Student: The target is methylated-DNA--[protein]-cysteine S-methyltransferase from Planctomycetota.

Target sequence: MSTRNEKLAYAAWPTAWGPMGGVWGPKGLRRVVLPHYQMDQLLELLSWEHAGAVRDETPFEQFIAASREYFNARRVDFSDIDCDLPGEQTFAGKVLRACRRIPYGQTRSYSSLAMEIGREDAARAVATALSKNTIPLVVPCHRVTYADGNPGGFSAEGGVALKQRMLDLERRTGNR

Starting minibinder: DEDDTEEEKRDKKRFRRLAKKFTKLNKKGKLTIEEAEELLKGLREIADRNENIKFPAPFRRKFVDLRSAYKKLKAQ

Backbone model:
Amino acid sequence: MSTRNEKLAYAAWPTAWGPMGGVWGPKGLRRVVLPHYQMDQLLELLSWEHAGAVRDETPFEQFIAASREYFNARRVDFSDIDCDLPGEQTFAGKVLRACRRIPYGQTRSYSSLAMEIGREDAARAVATALSKNTIPLVVPCHRVTYADGNPGGFSAEGGVALKQRMLDLERRTGNR
Amino acid sequence: DEDDTEEEKRDKKRFRRLAKKFTKLNKKGKLTIEEAEELLKGLREIADRNENIKFPAPFRRKFVDLRSAYKKLKAQ
């Protein structure tokens, strides 16, 4: 029997790049799906992946507004969005929190992120942890690239093309 | 991946088999309503067994593709 007796909410909403959505749990945002699917496809996916979750936009209101501004090419800081991240003392938790500190319009290499968390020989493990990020955008794994300019991978549905499009968006806007 | 339990490995392998069958039948124009329903049932069984497992994007895309194909068949 599943131990999931927590209340989960899911929602999907339009942005300038198409519908996006997510899942919200007791500790905050747990899942983000970046623009890729049509609205009906996204709603079916979220309900399929998260059995028992109830469609409810209420916990998402701040994130909905912020994400719409982001995809309208505005500088947005997601630091106030509550997130359900791995514990602070875990490797994955340290990687995702270091990633979350990367400012809009900036990038870091995988190796520099590894150095930031005191694990300078762990760049490959950093990449693995970022590939498992369930909260892209708020945890901006698209801002982590190779030092030589190679964007690296992106595990979201849009793949590297979506990652590059987000980086291009931020570059144009971040020049102010 | 390397940290997967044996059950998770079996479920991922089954998912890949179901996705390959869908892709083959759909590409050849041989996918029937009954086959699409059977494939969707198989994916539901995997999802029900793995409530806490994040499905990677390729898995999610295959679910969406299969669901879309099924809706088109039902609309005929």
């Amino acid at each position: 029997m599943s131990t999931r007796n927590e209340k989960l909410a899911y929602a999907a909403w339009p942005t300038a790049w198409g519908p996006m959505g997510g899942v919200w749990g007791p500790k905050g945002l747990r899942r983000v799906v970046l623009p890729h699917y049509q609205m009906d496809q996204l709603l079916e996916l979220l309900s399929w992946e998260h059995a028992g979750a109830v469609r409810d936009e209420t916990p998402f209101e701040q994130f909905i507004a912020a994400s719409r501004e982001y995809f309208n090419a505005r500088r947005v800081d997601f630091s106030d969005i509550d997130c359900d991240l791995p514990g602070e003392q875990t490797f994955a938790g340290k990687v995702l929190r270091a990633c979350r500190r990367i400012p809009y319009g900036q990038t870091r290499s995988y190796s520099s992120l590894a150095m930031e968390i005191g694990r300078e020989d762990a760049a490959r493990a950093v990449a693995t942890a970022l590939s498992k990020n369930t909260i892209p955008l708020v945890v901006p794994c698209h801002r982590v690239t190779y030092a030589d300019g190679n964007p690296g991978g992106f595990s979201a549905e849009g793949g590297v093309a979506l990652k590059q499009r987000m980086l291009d968006l931020e570059r144009r806007t971040g020049n102010r | 991946d390397e940290d997967d339990t044996e059950e998770e490995k079996r479920d991922k392998k089954r998912f890949r088999r179901l996705a390959k069958k869908f892709t083959k039948l759909n590409k050849k124009g041989k996918l029937t309503i009954e086959e699409a329903e059977e494939l969707l049932k198989g994916l539901r069984e995997i999802a029900d067994r793995n409530e806490n497992i994040k499905f990677p994007a390729p898995f999610r895309r295959k679910f969406v593709d299969l669901r879309s194909a099924y809706k088109k068949l039902k609309a005929q």

Tutor: All structures and binding effects here are predictions from computer-generated interfaces, not measurements.

Student: The binder's Phe63 rests against the target's Leu45 and Trp48. Does mutating phenylalanine 63 to histidine give the target a stronger partner?

Tutor: No, a far weaker one is predicted, with no reliable bound arrangement. Histidine's smaller, more polar ring probably suits this hydrophobic patch poorly.

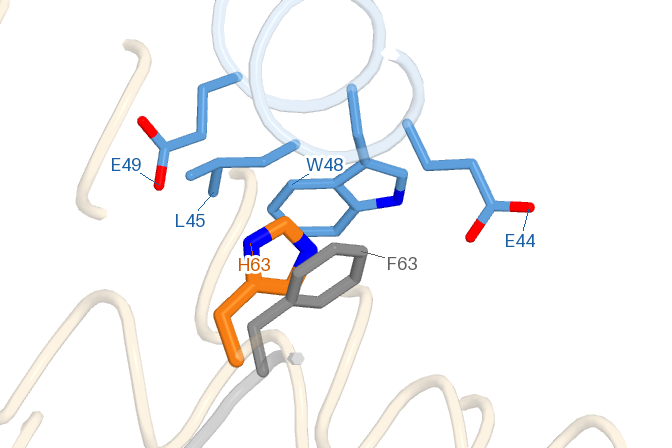
Phenylalanine 63 to histidine near target Leu45 and Trp48, with the old side chain gray, the new one orange and target residues blue. In every panel, a dashed line is a polar contact in that particular model; the text follows the consensus of the predictions, so the two can differ.

Student: The binder's Arg61 touches target Tyr37 and Glu157, hydrogen-bonding to the latter's backbone. What happens with arginine 61 to glutamine?

Tutor: Predicted binding increases, making this the baseline. Gln61 hydrogen-bonds to target His36 and forms a backbone hydrogen bond with Tyr37. A shorter, neutral amide seems to fit this loop better.

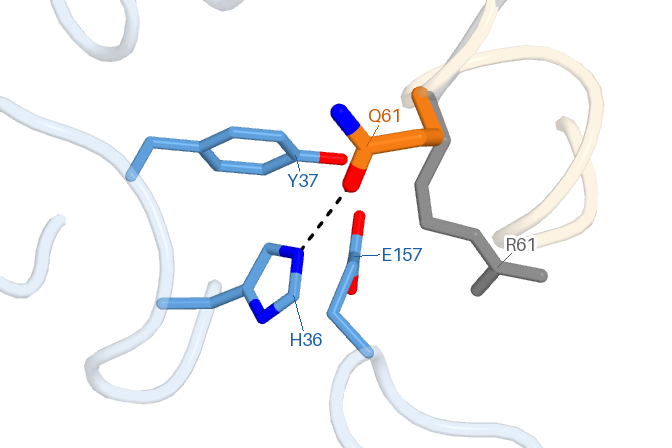
Arginine 61 to glutamine, with target His36, Tyr37 and Glu157.

Student: Ala57 meets target Glu157, while Val64 meets target Tyr37, Gln41 and Leu45. Do alanine 57 to valine and valine 64 to threonine make a weaker binder?

Tutor: Yes, much weaker in the prediction. Val57 adds target Ala156, and binder Arg60 gains a salt bridge to target Glu49. But Thr64 keeps only Tyr37, and binder Gln61 loses its backbone bond. A hydroxyl may be unwelcome at 64, though either mutation could be responsible.

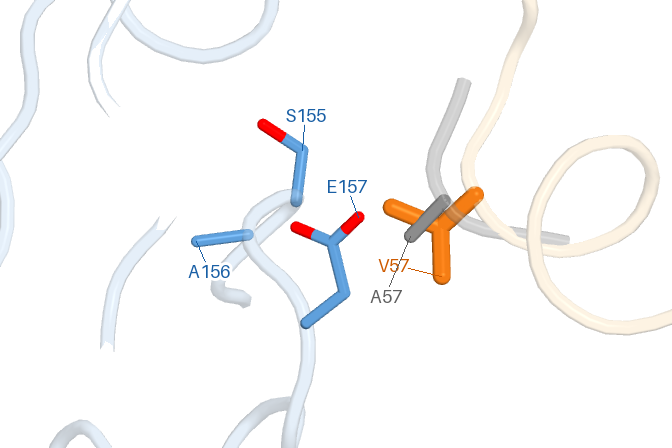
Alanine 57 to valine, with target Ser155, Ala156 and Glu157.

Student: Phe55 touches target Glu49. Arg60 lies against target Leu45 and pairs with Glu157, close to the positive Arg31. Is binding lost with phenylalanine 55 to methionine plus arginine 60 to proline?

Tutor: Yes, modelled binding declines. Met55 makes no lasting contact, Pro60 retains only Leu45, and binder Ala57 leaves Glu157. Removing the salt bridge and putting proline in a helix could both hurt, but their effects aren't separated.

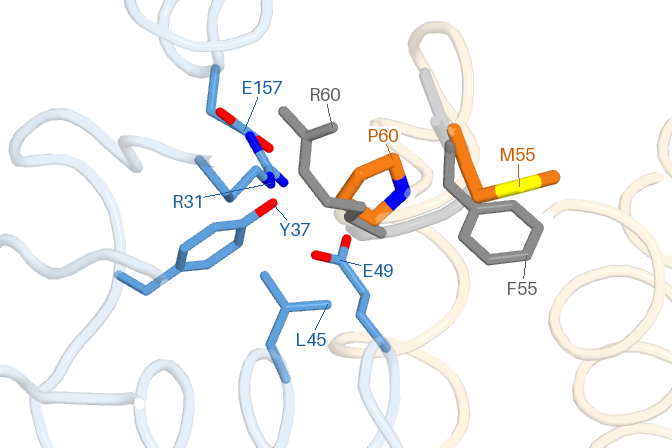
Arginine 60 to proline and phenylalanine 55 to methionine, with target Arg31, Leu45, Glu49 and Glu157.

Student: Leu18, in the binder's first helix, has no regular contact with the target. Does leucine 18 to methionine yield a stronger partner than the baseline?

Tutor: No, an equivalent one is expected, so Leu18 stays. Met18 is also off the interface, which likely explains why little changes, although binder Arg60 now touches target Glu49.

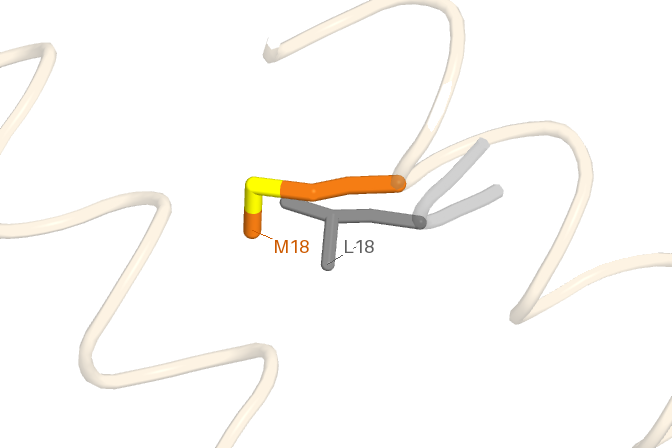
Leucine 18 to methionine, with no target residue near enough to show.

Student: Lys54 touches target Thr134, and Arg67 forms a salt bridge with target Glu44. What happens with lysine 54 to arginine and arginine 67 to asparagine?

Tutor: Computed binding increases, and both enter the baseline. Arg54 keeps Thr134, lies against target Lys132 and hydrogen-bonds to the backbones of Ser131 and Lys132. Asn67 hydrogen-bonds to Glu44, which binder Lys71 now also packs against. Arginine's several hydrogen-bond donors suit backbone carbonyls, but the credit belongs to the pair.

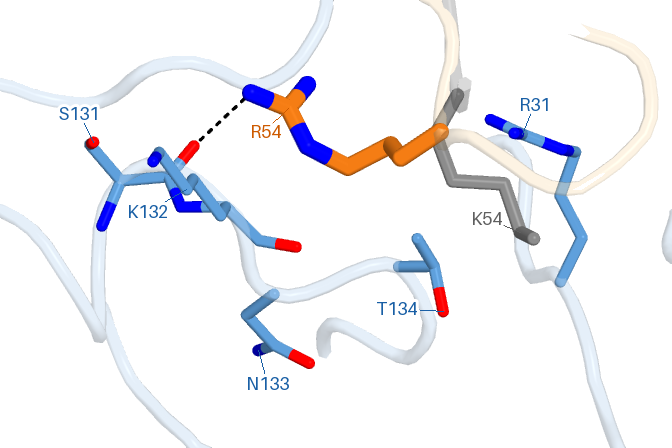
Lysine 54 to arginine, with target Ser131, Lys132 and Thr134.

Student: In this baseline, Glu51 has no persistent contact and Ser68 just grazes target Gln41. Do glutamate 51 to aspartate and serine 68 to threonine weaken the binder?

Tutor: Not weaker, just equivalent in the prediction, and neither is kept. Asp51 brushes target Met1 and Thr3, Thr68 still grazes Gln41, and binder Arg54 leaves Thr134. These conservative mutations at the rim probably have little to gain or lose.

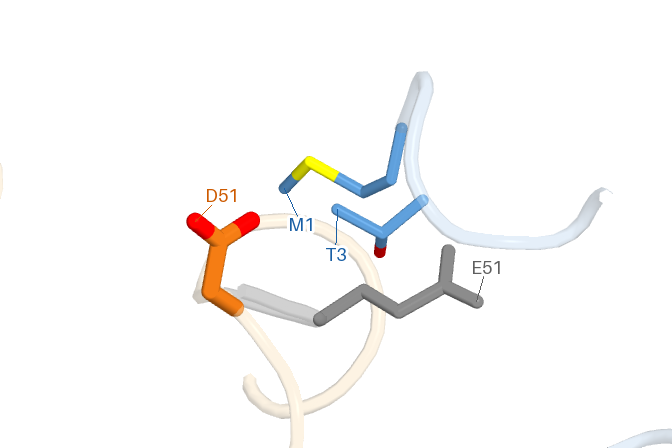
Glutamate 51 to aspartate, with target Met1 and Thr3.

Student: Neither Glu35, in the binder's second helix, nor Pro56, in a loop, holds on to the target. Is binding lost with glutamate 35 to aspartate and proline 56 to serine?

Tutor: No, a gain is predicted, and both join the baseline. Neither new residue makes a stable contact. However, binder Arg54 gives up target Thr134, touches Glu49 and hydrogen-bonds to its backbone, while binder Phe55 reaches target Arg31. A more flexible loop might let these neighbours settle, but neither mutation is tested alone.

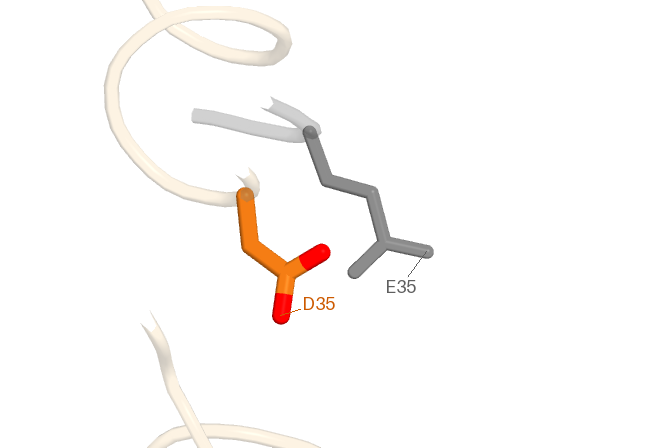
Glutamate 35 to aspartate, with no target residue within drawing range.

Student: Phe59 now leans on target Trp48, and Ser68 hydrogen-bonds to target Gln41. Do phenylalanine 59 to isoleucine and serine 68 to glutamine give a stronger partner?

Tutor: No, a far weaker one is computed. Gln68 still bonds to Gln41, but Ile59 loses Trp48, and binder Arg60 loses its salt bridge to target Glu49. Branched isoleucine may fit badly, or glutamine may be too long; the contacts don't settle which.

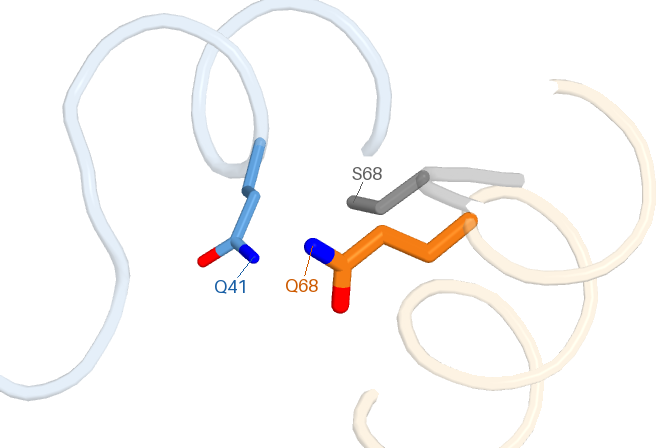
Serine 68 to glutamine, with target Gln41.

Student: With Ala57 against target Glu157 and Phe59 against target Trp48, what do alanine 57 to methionine and phenylalanine 59 to tyrosine do?

Tutor: Predicted binding decreases sharply. Met57 keeps Glu157 and Tyr59 hydrogen-bonds to Trp48, but binder Leu43 and Ala47 both come away from that tryptophan. The added bulk of either mutation may disturb the hydrophobic packing, at a cost one hydrogen bond doesn't repay.

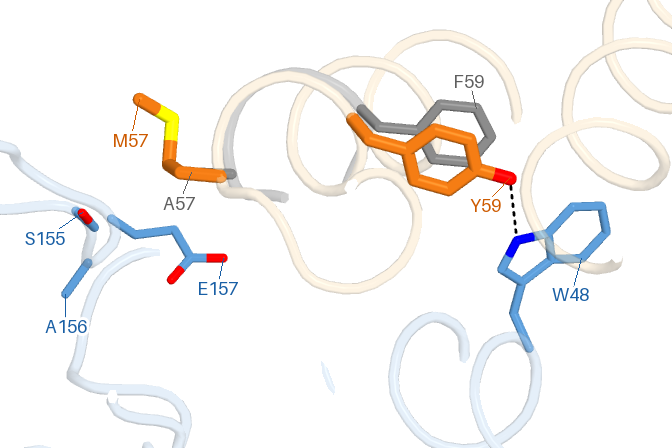
Alanine 57 to methionine and phenylalanine 59 to tyrosine, with target Trp48, Ala156 and Glu157.

Student: Arg60 bridges target Glu49 and Glu157 and touches Leu45, still near Arg31. Does arginine 60 to lysine make a weaker binder?

Tutor: Yes, a weaker one is expected. Lys60 touches Leu45 and both glutamates and remains near Arg31, but forms a salt bridge only with Glu157. Arginine's broad charged group seems better able to serve two acids at once.

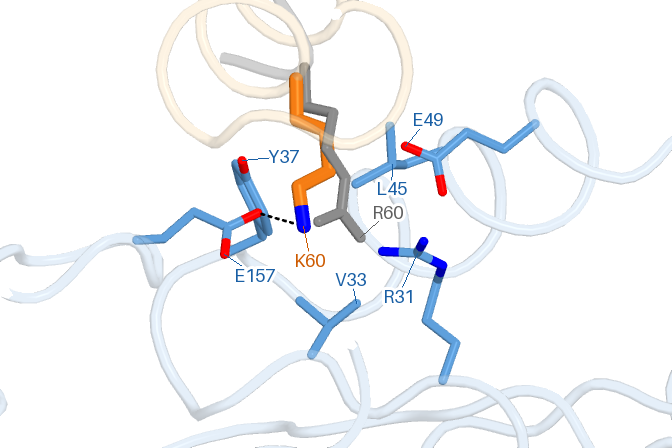
Arginine 60 to lysine, with target Arg31, Leu45, Glu49 and Glu157.

Student: Arg44 lies along target Trp48 and hydrogen-bonds to its backbone, while Val64 sits among target Tyr37, Gln41 and Leu45. Is binding lost with arginine 44 to lysine plus valine 64 to lysine?

Tutor: Yes, modelled binding falls steeply, and no dependable complex emerges. A charge in valine's largely hydrophobic site is a plausible cause, but losing arginine's hold on Trp48 could matter too.

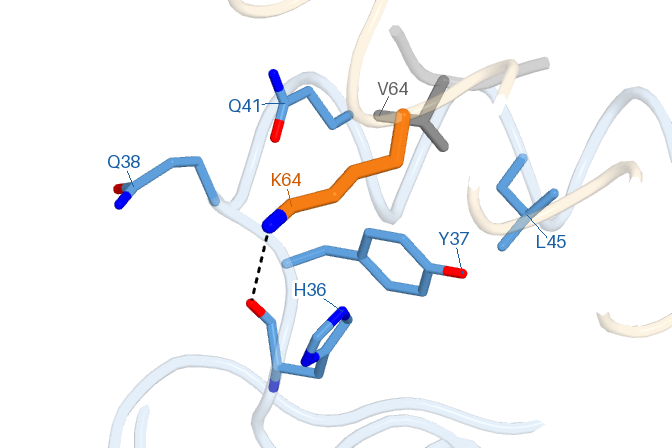
Valine 64 to lysine, with target Tyr37, Gln41 and Leu45.

Student: Phe63 covers target Leu45 and Trp48, and Ser68 bonds to target Gln41. Do phenylalanine 63 to methionine and serine 68 to isoleucine give a stronger partner?

Tutor: No, a much weaker one is predicted. Met63 keeps only Trp48, and Ile68 touches Gln41 without a hydrogen bond. Binder Leu43 and Arg44 also lose Trp48. Together with the histidine result, this suggests phenylalanine's ring supports the whole cluster, though Ile68 may share the blame.

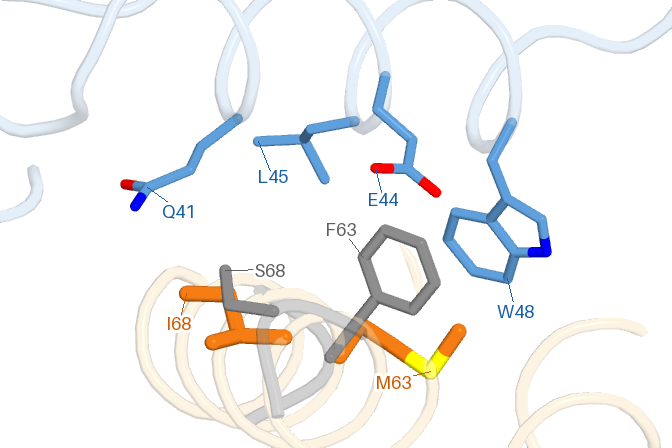
Phenylalanine 63 to methionine and serine 68 to isoleucine, with target Gln41, Leu45 and Trp48.

Student: What happens if Phe59, which rests on target Trp48, is mutated alone, phenylalanine 59 to methionine?

Tutor: Computed binding stays put, and so does the baseline. Met59 lets go of Trp48, binder Arg54 loses target Glu49, and binder Phe55 loses target Arg31. Perhaps in compensation, binder Phe15 reaches Trp48, and binder Asp1 and Asp3 form salt bridges with target Lys132. So losing Phe59's contact cannot by itself explain the earlier drop with isoleucine.

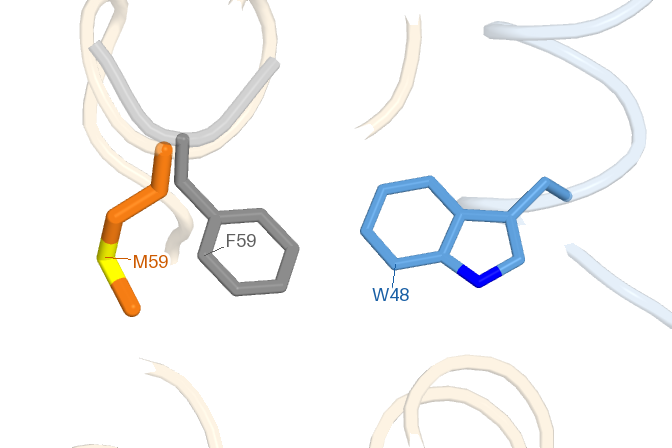
Phenylalanine 59 to methionine, with target Trp48.

Student: Val64 nestles against target Tyr37, Gln41 and Leu45. Does valine 64 to leucine make a weaker binder?

Tutor: Yes, weaker in the prediction. Leu64 touches the same residues, but binder Gln61 loses its bonds to target His36 and Tyr37, and binder Ser68 its bond to Gln41. The larger side chain probably holds the helix too far out.

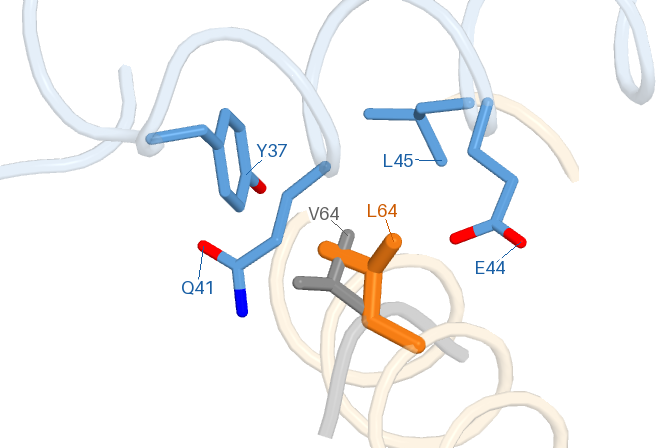
Valine 64 to leucine, with target Tyr37, Gln41 and Leu45.

Student: Which design comes out best overall?

Tutor: The eighth candidate, with a confidently modelled interface and far better predicted binding than the start. It carries glutamate 35 to aspartate, lysine 54 to arginine, proline 56 to serine, arginine 61 to glutamine and arginine 67 to asparagine.

Final sequence: DEDDTEEEKRDKKRFRRLAKKFTKLNKKGKLTIEDAEELLKGLREIADRNENIRFSAPFRQKFVDLNSAYKKLKAQ

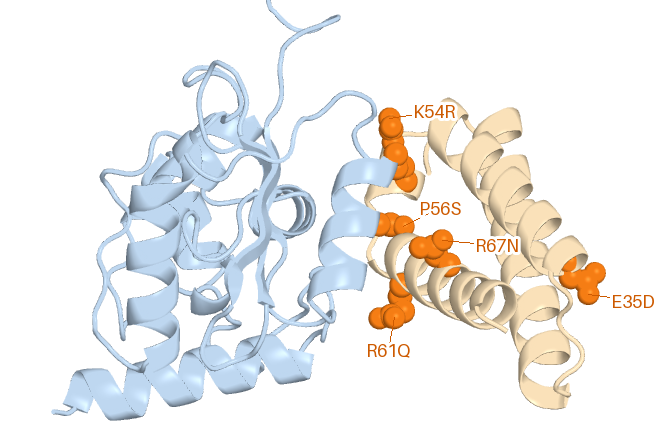
The final complex, with the target pale blue, the binder pale orange and the mutated side chains as orange spheres.

Student: What does this target want from a binder?

Tutor: The predictions favor close packing around target Trp48 and Leu45, supplied by binder Phe63 with Leu43, Arg44, Ala47 and Phe59, though methionine is tolerated at 59. Position 64 seems to need a compact hydrophobic side chain, with valine faring best.

Around that core, they favor arginine at binder position 60 to span target Glu49 and Glu157, and glutamine at 61 for target His36 and Tyr37. Arg54 with Asn67, and Asp35 with Ser56, are supported only as pairs.

They argue against histidine at 63, leucine at 64 and lysine at 60. Less certainly, because those mutations never come alone, they discourage polar or charged residues at 64, enlarging Ala57, isoleucine or tyrosine at 59, proline at 60 and large side chains at 68.